# Substitutions in a minibinder against a bS18 acetyltransferase

The target was [ribosomal protein bS18]-alanine N-acetyltransferase from Acidobacteriota.

Target sequence: MNIRRATLADIPSMMHLDRHSPAAAHWTQEQYRQAFQHEGPDRLLLVAESSSGILGFLVALHLAPEWELENIVVAPTSRREGIGKRLLNTLLAAANETNSSAVFLEVRDSNAAAQTFYEEAGFNHTGRRKSYYTDPAEDAVLYRLTLN

Starting binder sequence: SREERKERLLEIAREFLRERGVEGVEELEVYYARFNPDGNAILVARNPDYSARVYIDADGEIWRYVVYPREN

This is the structural model for those sequences.
Amino acid sequence: MNIRRATLADIPSMMHLDRHSPAAAHWTQEQYRQAFQHEGPDRLLLVAESSSGILGFLVALHLAPEWELENIVVAPTSRREGIGKRLLNTLLAAANETNSSAVFLEVRDSNAAAQTFYEEAGFNHTGRRKSYYTDPAEDAVLYRLTLN
Amino acid sequence: SREERKERLLEIAREFLRERGVEGVEELEVYYARFNPDGNAILVARNPDYSARVYIDADGEIWRYVVYPREN
């Protein structure tokens, strides 16, 4: 299994993973295409690749002096293999290389698995935003990892 | 349209920052906008002196903002 930068050719696999993961952001095809455009802030797009295909991906946005983790998805059949942690650690390395101060994210209050994942990775709970999400309406829990 | 949504977010951001005494808000232009499927948005606007990043929820309320110097 290898972590590499995504290309436009990876979009079908990324969308497949997105659509088969109930907690994923559910971006449209156009949103995935726009993530590769160079207009505006830089993005980091990573895939976890194996001989059997793409097992997961991560999308992050460089909003200096911070990074925002926008989306992270791991195939259900490949969970508990540390793929999410490896994707996240690659983002953290990139954030350090850009001298960034933190990585920031939001997650649904009901998504306990993701919250545990971020907490185990060293993220701290920094707040809550009432009714942040729709379909269904739900609070966001906010997390931040400070980089030194 | 997408351009109309960007301009609406920009005006929301200008008014919010103006109320907080931030100068130069009329010179702000959209640098980046993201519209999430769940209704929240991020806007980055900038003028020659600074950048402003605002986080806007589905109700149109700003819940986080950062004003920082322009990078090169």

All structures and binding outcomes described here were predicted by computation, and none was measured in an assay.

## Design 1: Ala58→Thr

Ala58, in a binder loop, only grazed the target's Thr134. Replacing it with threonine had a neutral predicted effect, and the starting binder remained the current lead. The variant could not be placed on the target with confidence, so the contacts of Thr58 were uncertain.

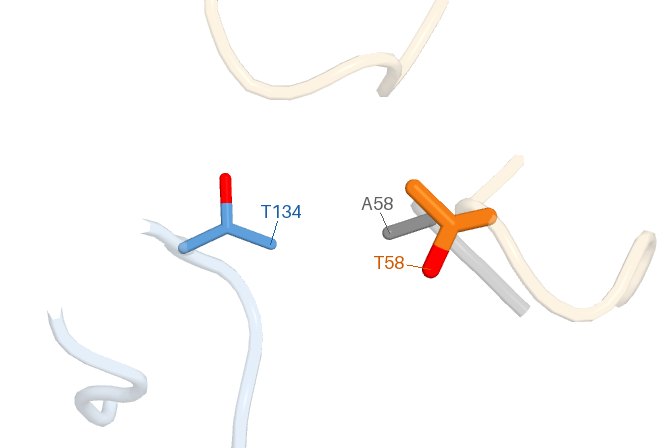
Ala58→Thr near target Thr134, with the variant laid onto the earlier pose; in the close-ups, old side chains are gray, new ones orange and target residues blue. Only one of the repeated predictions is pictured each time, with dashes for its possible hydrogen bonds; the text counts only contacts that most of the models share.

## Design 2: Arg53→Lys and Arg64→Glu

Binder Arg53, on strand 3, lay against the target's Leu63, hydrogen-bonded to the backbone of Leu63 and Ala64, and formed a salt bridge with Glu66. Binder Arg64, on strand 4, also paired with Glu66 and rested on Phe104.

With both replaced, predicted binding was about the same, and the pair was not kept. Lys53 retained the salt bridge and the bond to Leu63, while Glu64 made no lasting contact. The binder shifted, gaining a salt bridge from its Asp38 to target Arg129 but losing, among other contacts, the hydrogen bond from its Tyr32 to target Arg43. Gains and losses may have balanced.

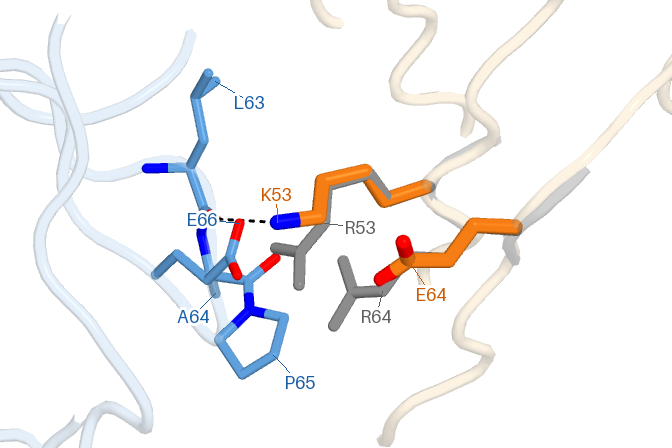
Arg53→Lys and Arg64→Glu with target Leu63, Ala64, Pro65 and Glu66, the old binder laid onto the new pose.

## Design 3: Arg34→Asp

Arg34, on binder strand 1, formed salt bridges with the target's Glu68 and Glu70, although it also lay near the like charge of Arg43. The aspartate variant was predicted to bind more weakly and was discarded. No reliable pose emerged, but a short acidic side chain would be expected to forfeit those salt bridges and repel the glutamates.

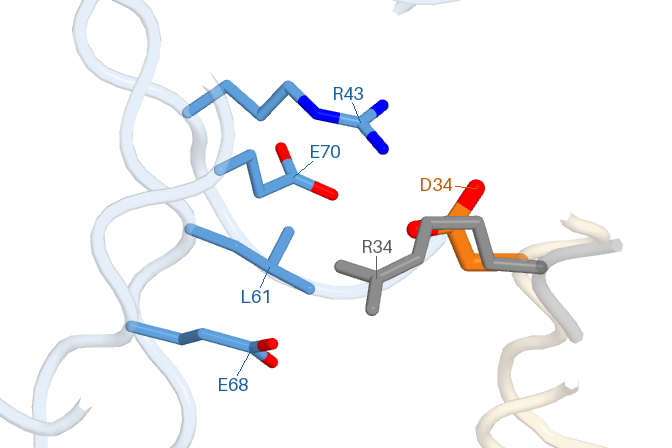
Arg34→Asp with target Arg43, Leu61, Glu68 and Glu70, the variant laid onto the earlier pose.

## Design 4: Glu71→Asp

Glu71, near the binder's C-terminus, brushed the target's Ala64. Shortening it to aspartate left the modelled interface essentially unchanged, and the current lead stood. Asp71 had no persistent contact, suggesting that the original one mattered little.

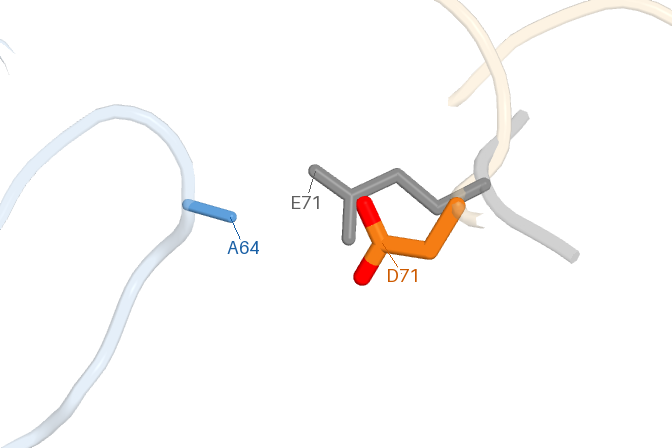
Glu71→Asp beside target Ala64.

## Design 5: Arg53→Glu

This substitution reversed the charge of binder Arg53, which engaged the target's Leu63, Ala64 and Glu66. The predicted effect was negative, and the design was dropped. Its pose was uncertain, but an acid facing Glu66 would plausibly be repelled, a problem that lysine had not presented.

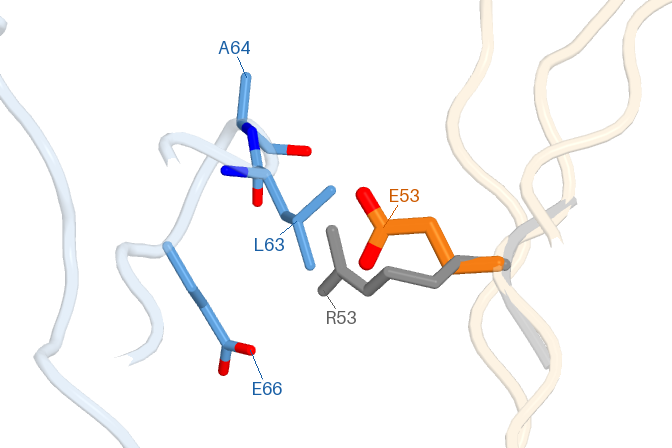
Arg53→Glu with target Leu63, Ala64 and Glu66, the variant laid onto the earlier pose.

## Design 6: Arg64→Gln and Tyr68→Thr

Both positions lay on binder strand 4, where Arg64 contacted the target's Glu66 and Phe104, and Tyr68 leaned on its Ala64. The modelled interface deteriorated, so neither substitution was retained.

No dependable placement was found, and the loss could not be assigned to either residue. Removing Arg64 had been tolerated in design 2, which cautioned against blaming its salt bridge alone.

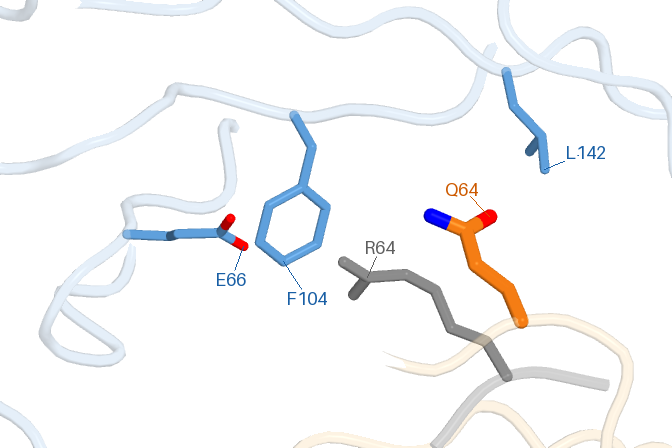
Arg64→Gln with target Glu66, Phe104 and Leu142.

## Design 7: Tyr55→Ile

The ring of Tyr55, on binder strand 3, rested against the target's Phe104. With isoleucine there, the binder was predicted to bind more weakly, and tyrosine stayed. The variant's pose was unresolved, but a shorter, branched side chain probably could not reproduce the contact between aromatic rings.

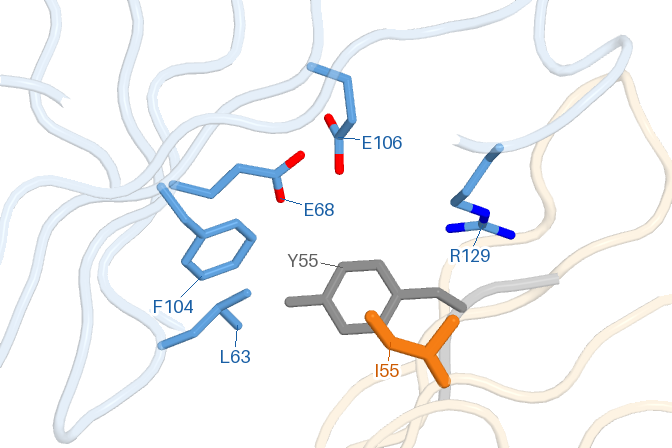
Tyr55→Ile with target Leu63, Glu68, Phe104, Glu106 and Arg129.

## Design 8: Phe35→Val and Asn40→Leu

Binder Phe35, on strand 1, made a backbone hydrogen bond to the target's Gln31. Asn40, on strand 2, lay against target Tyr132 and hydrogen-bonded to it. Together the substitutions made little predicted difference and were not adopted.

Val35 had no stable contact, and Leu40 met target Arg129. In a shifted pose, binder Asn36 and Pro37 reached Tyr132 and Asp38 paired with Arg129, while Tyr32 lost its bond to target Arg43 and Arg34 its packing against Glu70. The binder seemed to have traded one set of contacts for a comparable one.

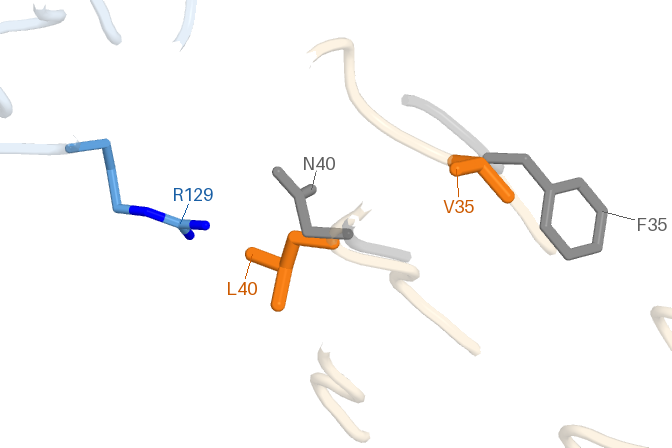
Asn40→Leu and Phe35→Val with target Arg129, the old binder laid onto the new pose.

## Design 9: Tyr32→Trp and Tyr68→Glu

Tyr32, on binder strand 1, contacted the target's Pro41 and Leu61 and hydrogen-bonded to Arg43. Binder Tyr68 touched target Ala64. The modelled interface improved, and this design became the current lead.

Trp32 gave up the hydrogen bond but covered Gly40 as well as Pro41 and Leu61, a largely nonpolar patch that may suit the broader ring. The binder's new Glu68 settled against target Pro65, and its Asn40 lost the hydrogen bond to Tyr132. This design alone could not show which substitution was responsible.

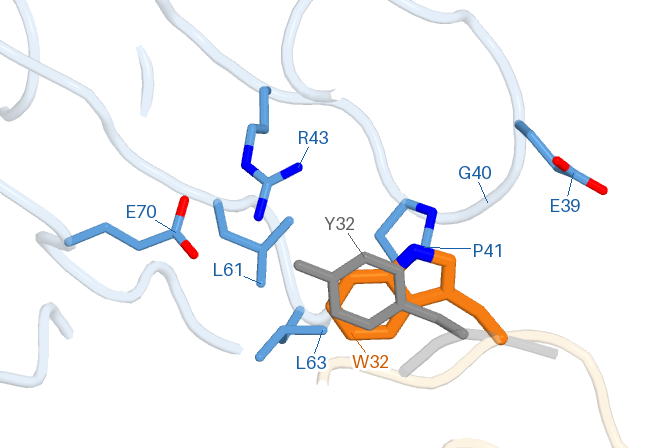
Tyr32→Trp with target Glu39, Gly40, Pro41, Arg43, Leu61, Leu63 and Glu70.

## Design 10: Ile42→Leu

Ile42, on binder strand 2, made only glancing contact with the target's Leu63 and Glu68. The leucine variant was predicted to bind much more tightly and took over as the current lead.

Leu42 sat properly against Leu63. Leucine has the same atoms as isoleucine but branches one carbon farther from the backbone, which probably put its hydrophobic bulk where the target could meet it.

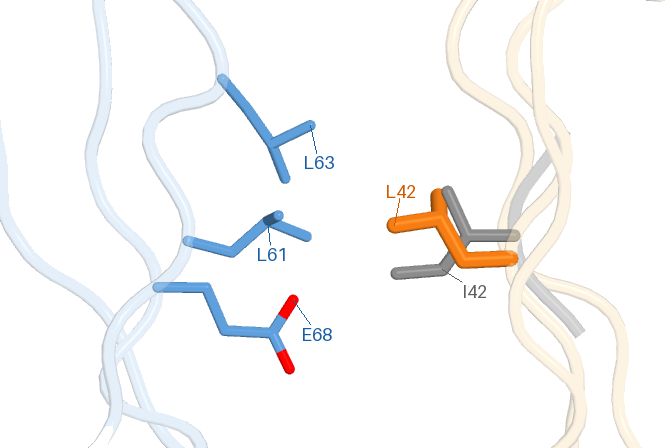
Ile42→Leu with target Leu61, Leu63 and Glu68.

## Design 11: Glu7→Gln

Glu7, in the binder's first helix, had no regular contact with the target. The predicted effect of glutamine was neutral, and it was not carried forward. Gln7 also stayed clear of the target, so the charge here appeared unimportant.

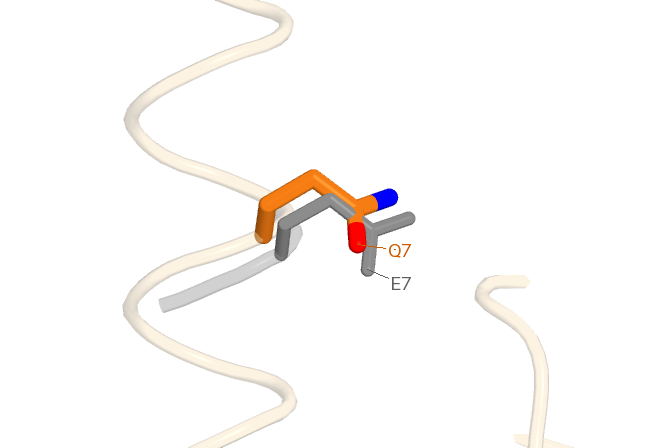
Glu7→Gln, with no target residue close enough to be drawn.

## Design 12: Arg53→His

Histidine replaced the binder arginine that lay on target Leu63, bonded to the backbone of Leu63 and Ala64, and paired with Glu66. The predicted effect was positive, making this design the current lead.

His53 kept only the packing against Leu63, while binder Glu68 gained contact with target Ala64. The arginine's polar bonds were evidently dispensable. A compact ring may have fitted Leu63 better than the flexible arginine or lysine, without bringing glutamate's negative charge near Glu66.

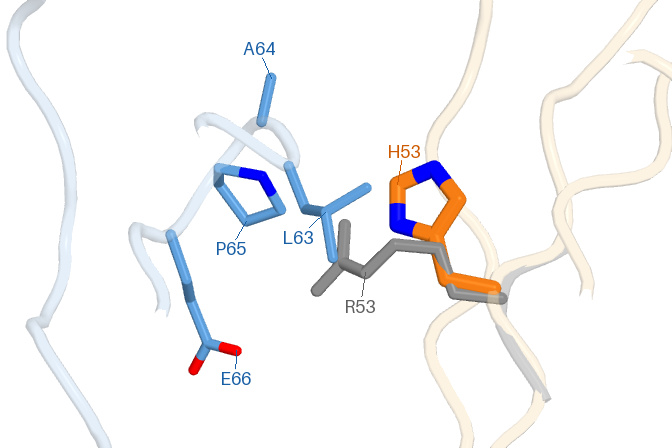
Arg53→His with target Leu63, Ala64, Pro65 and Glu66.

## Design 13: Val44→Ala and Glu68→Lys

Val44, on binder strand 2, lightly touched the target's Pro41 and Leu63, and binder Glu68 lay against Ala64 and Pro65. The modelled interface deteriorated sharply, and both substitutions were rejected.

Ala44 made no consistent contact. Lys68 stayed on Ala64 and hydrogen-bonded to its backbone but left Pro65. Binder Tyr55 gained a hydrogen bond to the target's Glu68, while Trp32 lost a contact it had acquired with target Arg43. Lost packing, the charge reversal or both could have caused the decline.

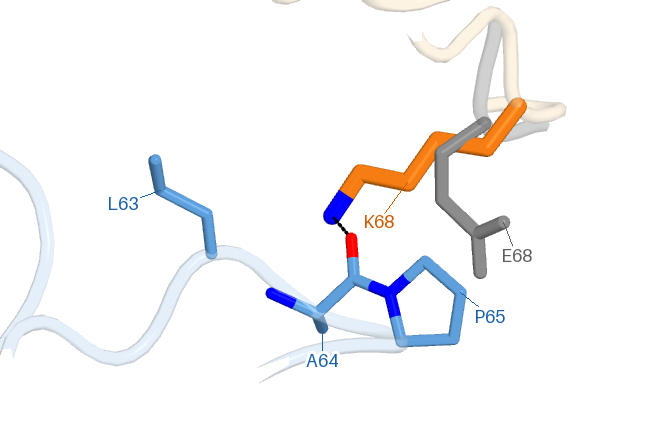
Binder Glu68→Lys with target Leu63, Ala64 and Pro65.

## Design 14: Ala58→Pro

In the current lead, the binder's loop residue Ala58 had no sustained target contact. Proline left predicted binding about where it was and was not kept. Pro58 likewise stayed off the target; binder Tyr55 gained a hydrogen bond to target Glu68, and Asp38 lost contact with Tyr133. As with threonine, the position seemed tolerant.

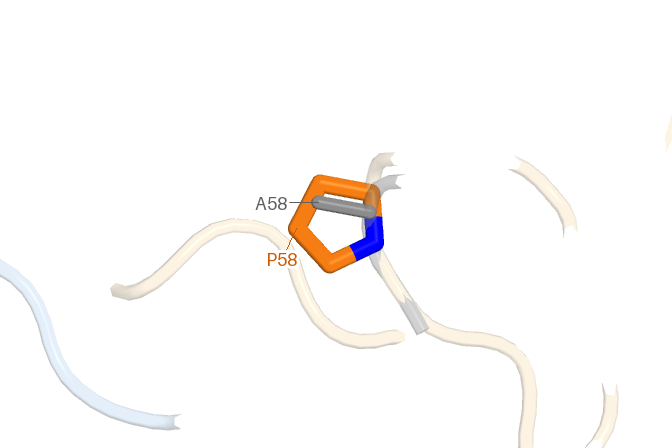
Ala58→Pro, with no target residue near enough to be drawn.

## Design 15: Tyr31→Phe

Tyr31, on binder strand 1, rested on the target's Gly40. Removing its hydroxyl had no appreciable predicted effect, so the current lead was unchanged. Phe31 made the same contact, implying that the ring sufficed.

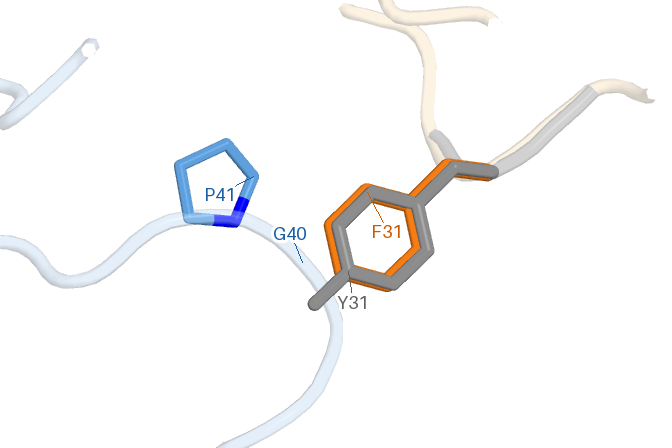
Tyr31→Phe with target Gly40 and Pro41.

## Design 16: Arg34→Glu

Binder Arg34 still paired with the target's Glu68 and Glu70, close to Arg43. With glutamate in its place, the design was predicted to bind far more weakly and was set aside.

Glu34 formed a salt bridge with Arg43 but faced the like charge of Glu70. Binder Val44 gained contact with target Leu63, whereas Trp32 lost Arg43 and Leu61, and Asp38 lost Tyr133. Satisfying the target's arginine apparently could not repay the loss of its glutamates as partners.

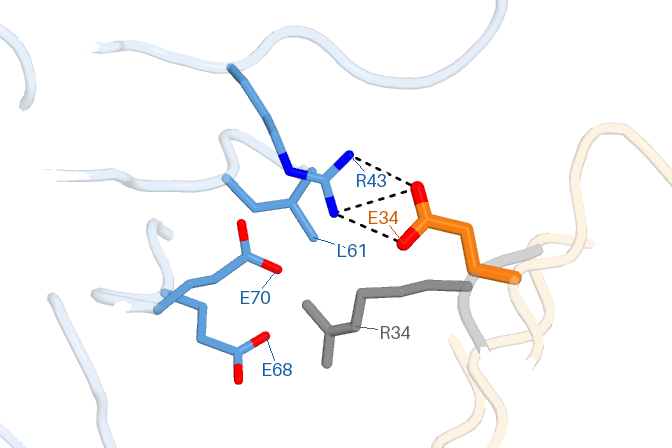
Arg34→Glu with target Arg43, Leu61, Glu68 and Glu70.

## Design 17: Arg34→Asn

Asparagine put an uncharged side chain in place of the binder arginine that bridged target Glu68 and Glu70. The predicted effect was strongly negative, and arginine was retained.

Asn34 scarcely reached Arg43 and Glu70. New contacts from binder Tyr31, Pro37 and Val44 to target Pro41, Gln31 and Leu63, respectively, did not compensate. Since a neutral residue fared poorly along with both acids, the common cause was probably the loss of arginine's reach and positive charge.

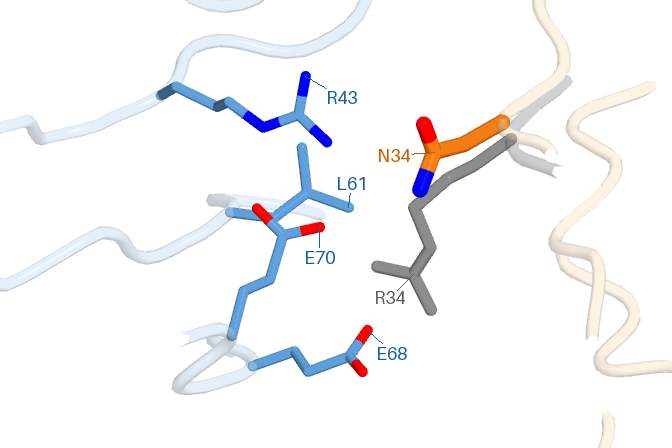
Arg34→Asn with target Arg43, Leu61, Glu68 and Glu70.

## Design 18: Asn40→His

In the current lead, binder Asn40 lay against the target's Tyr132 and hydrogen-bonded to its backbone. The modelled interface was about as good with histidine, which was not adopted. His40 preserved both interactions and so appeared to be an equivalent replacement, while binder Val44 gained contact with target Leu63.

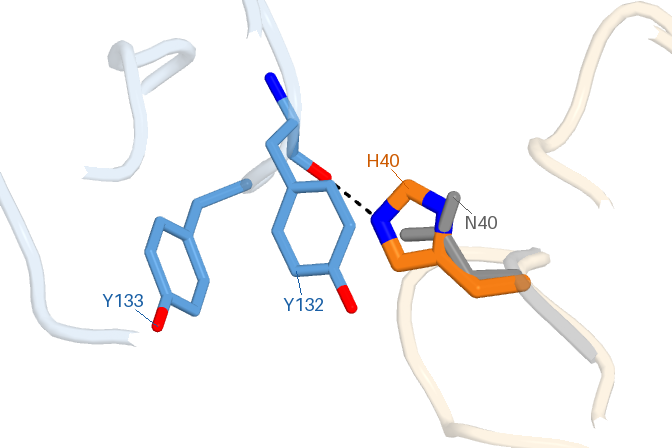
Asn40→His with target Tyr132 and Tyr133.

## Design 19: Glu68→Leu

Binder Glu68, which lay against the target's Ala64 and Pro65, was replaced on its own by leucine. Predicted binding became much weaker, and glutamate stayed.

Leu68 touched Pro65 but no longer Ala64. That small difference did not explain so large a loss, and the glutamate had shown no salt bridge. Its charge or polarity may have mattered, which would also be consistent with the declines in the paired designs carrying threonine or lysine here.

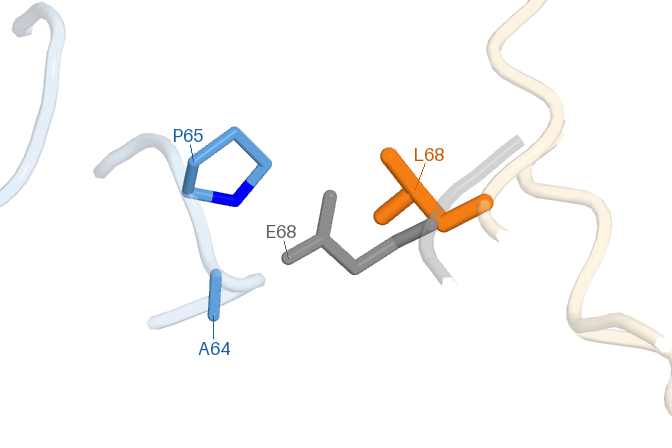
Binder Glu68→Leu with target Ala64 and Pro65.

## The final design

The best binder overall was design 12, carrying Tyr32→Trp, Ile42→Leu, Arg53→His and Tyr68→Glu. It had a confidently modelled interface and was predicted to bind much more tightly than the starting binder.

Final binder sequence: SREERKERLLEIAREFLRERGVEGVEELEVYWARFNPDGNALLVARNPDYSAHVYIDADGEIWRYVVEPREN

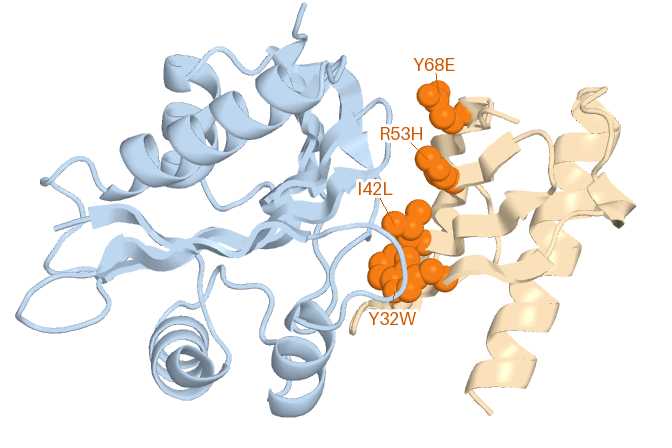
The whole final complex, with the target pale blue, the binder pale orange and the side chains that differ from the start as orange spheres.

## What the target wants from a binder

The predictions favored well-shaped packing around the target's Leu63, with leucine at binder position 42 and histidine at 53. They also favored aromatic side chains along the binder's strands: tyrosine at 55 against target Phe104, tyrosine or phenylalanine at 31 over Gly40, and tryptophan at 32 over Gly40, Pro41, Arg43 and Leu61, although that tryptophan was introduced only as part of a pair.

Among charged residues, the predictions favored arginine at binder position 34, facing the target's Glu68 and Glu70, and glutamate at binder position 68, beside Ala64 and Pro65. Asparagine or histidine served equally at 40, against target Tyr132.

Other binder residues completed the modelled interface without being varied singly. Trp63 lay against target Glu106, Arg129, Tyr132 and Leu142, Asp57 paired with Arg129, Asp38 engaged Tyr133 and Thr134, and Arg64 met Glu66 and Phe104. The substitutions tried at binder positions 7, 58 and 71 made little difference.

The predictions disfavored an acid or asparagine at binder position 34, glutamate at 53, isoleucine at 55 and leucine at 68. The pairs Arg64→Gln with Tyr68→Thr and Val44→Ala with Glu68→Lys were also unfavorable, though neither loss could be traced to one substitution.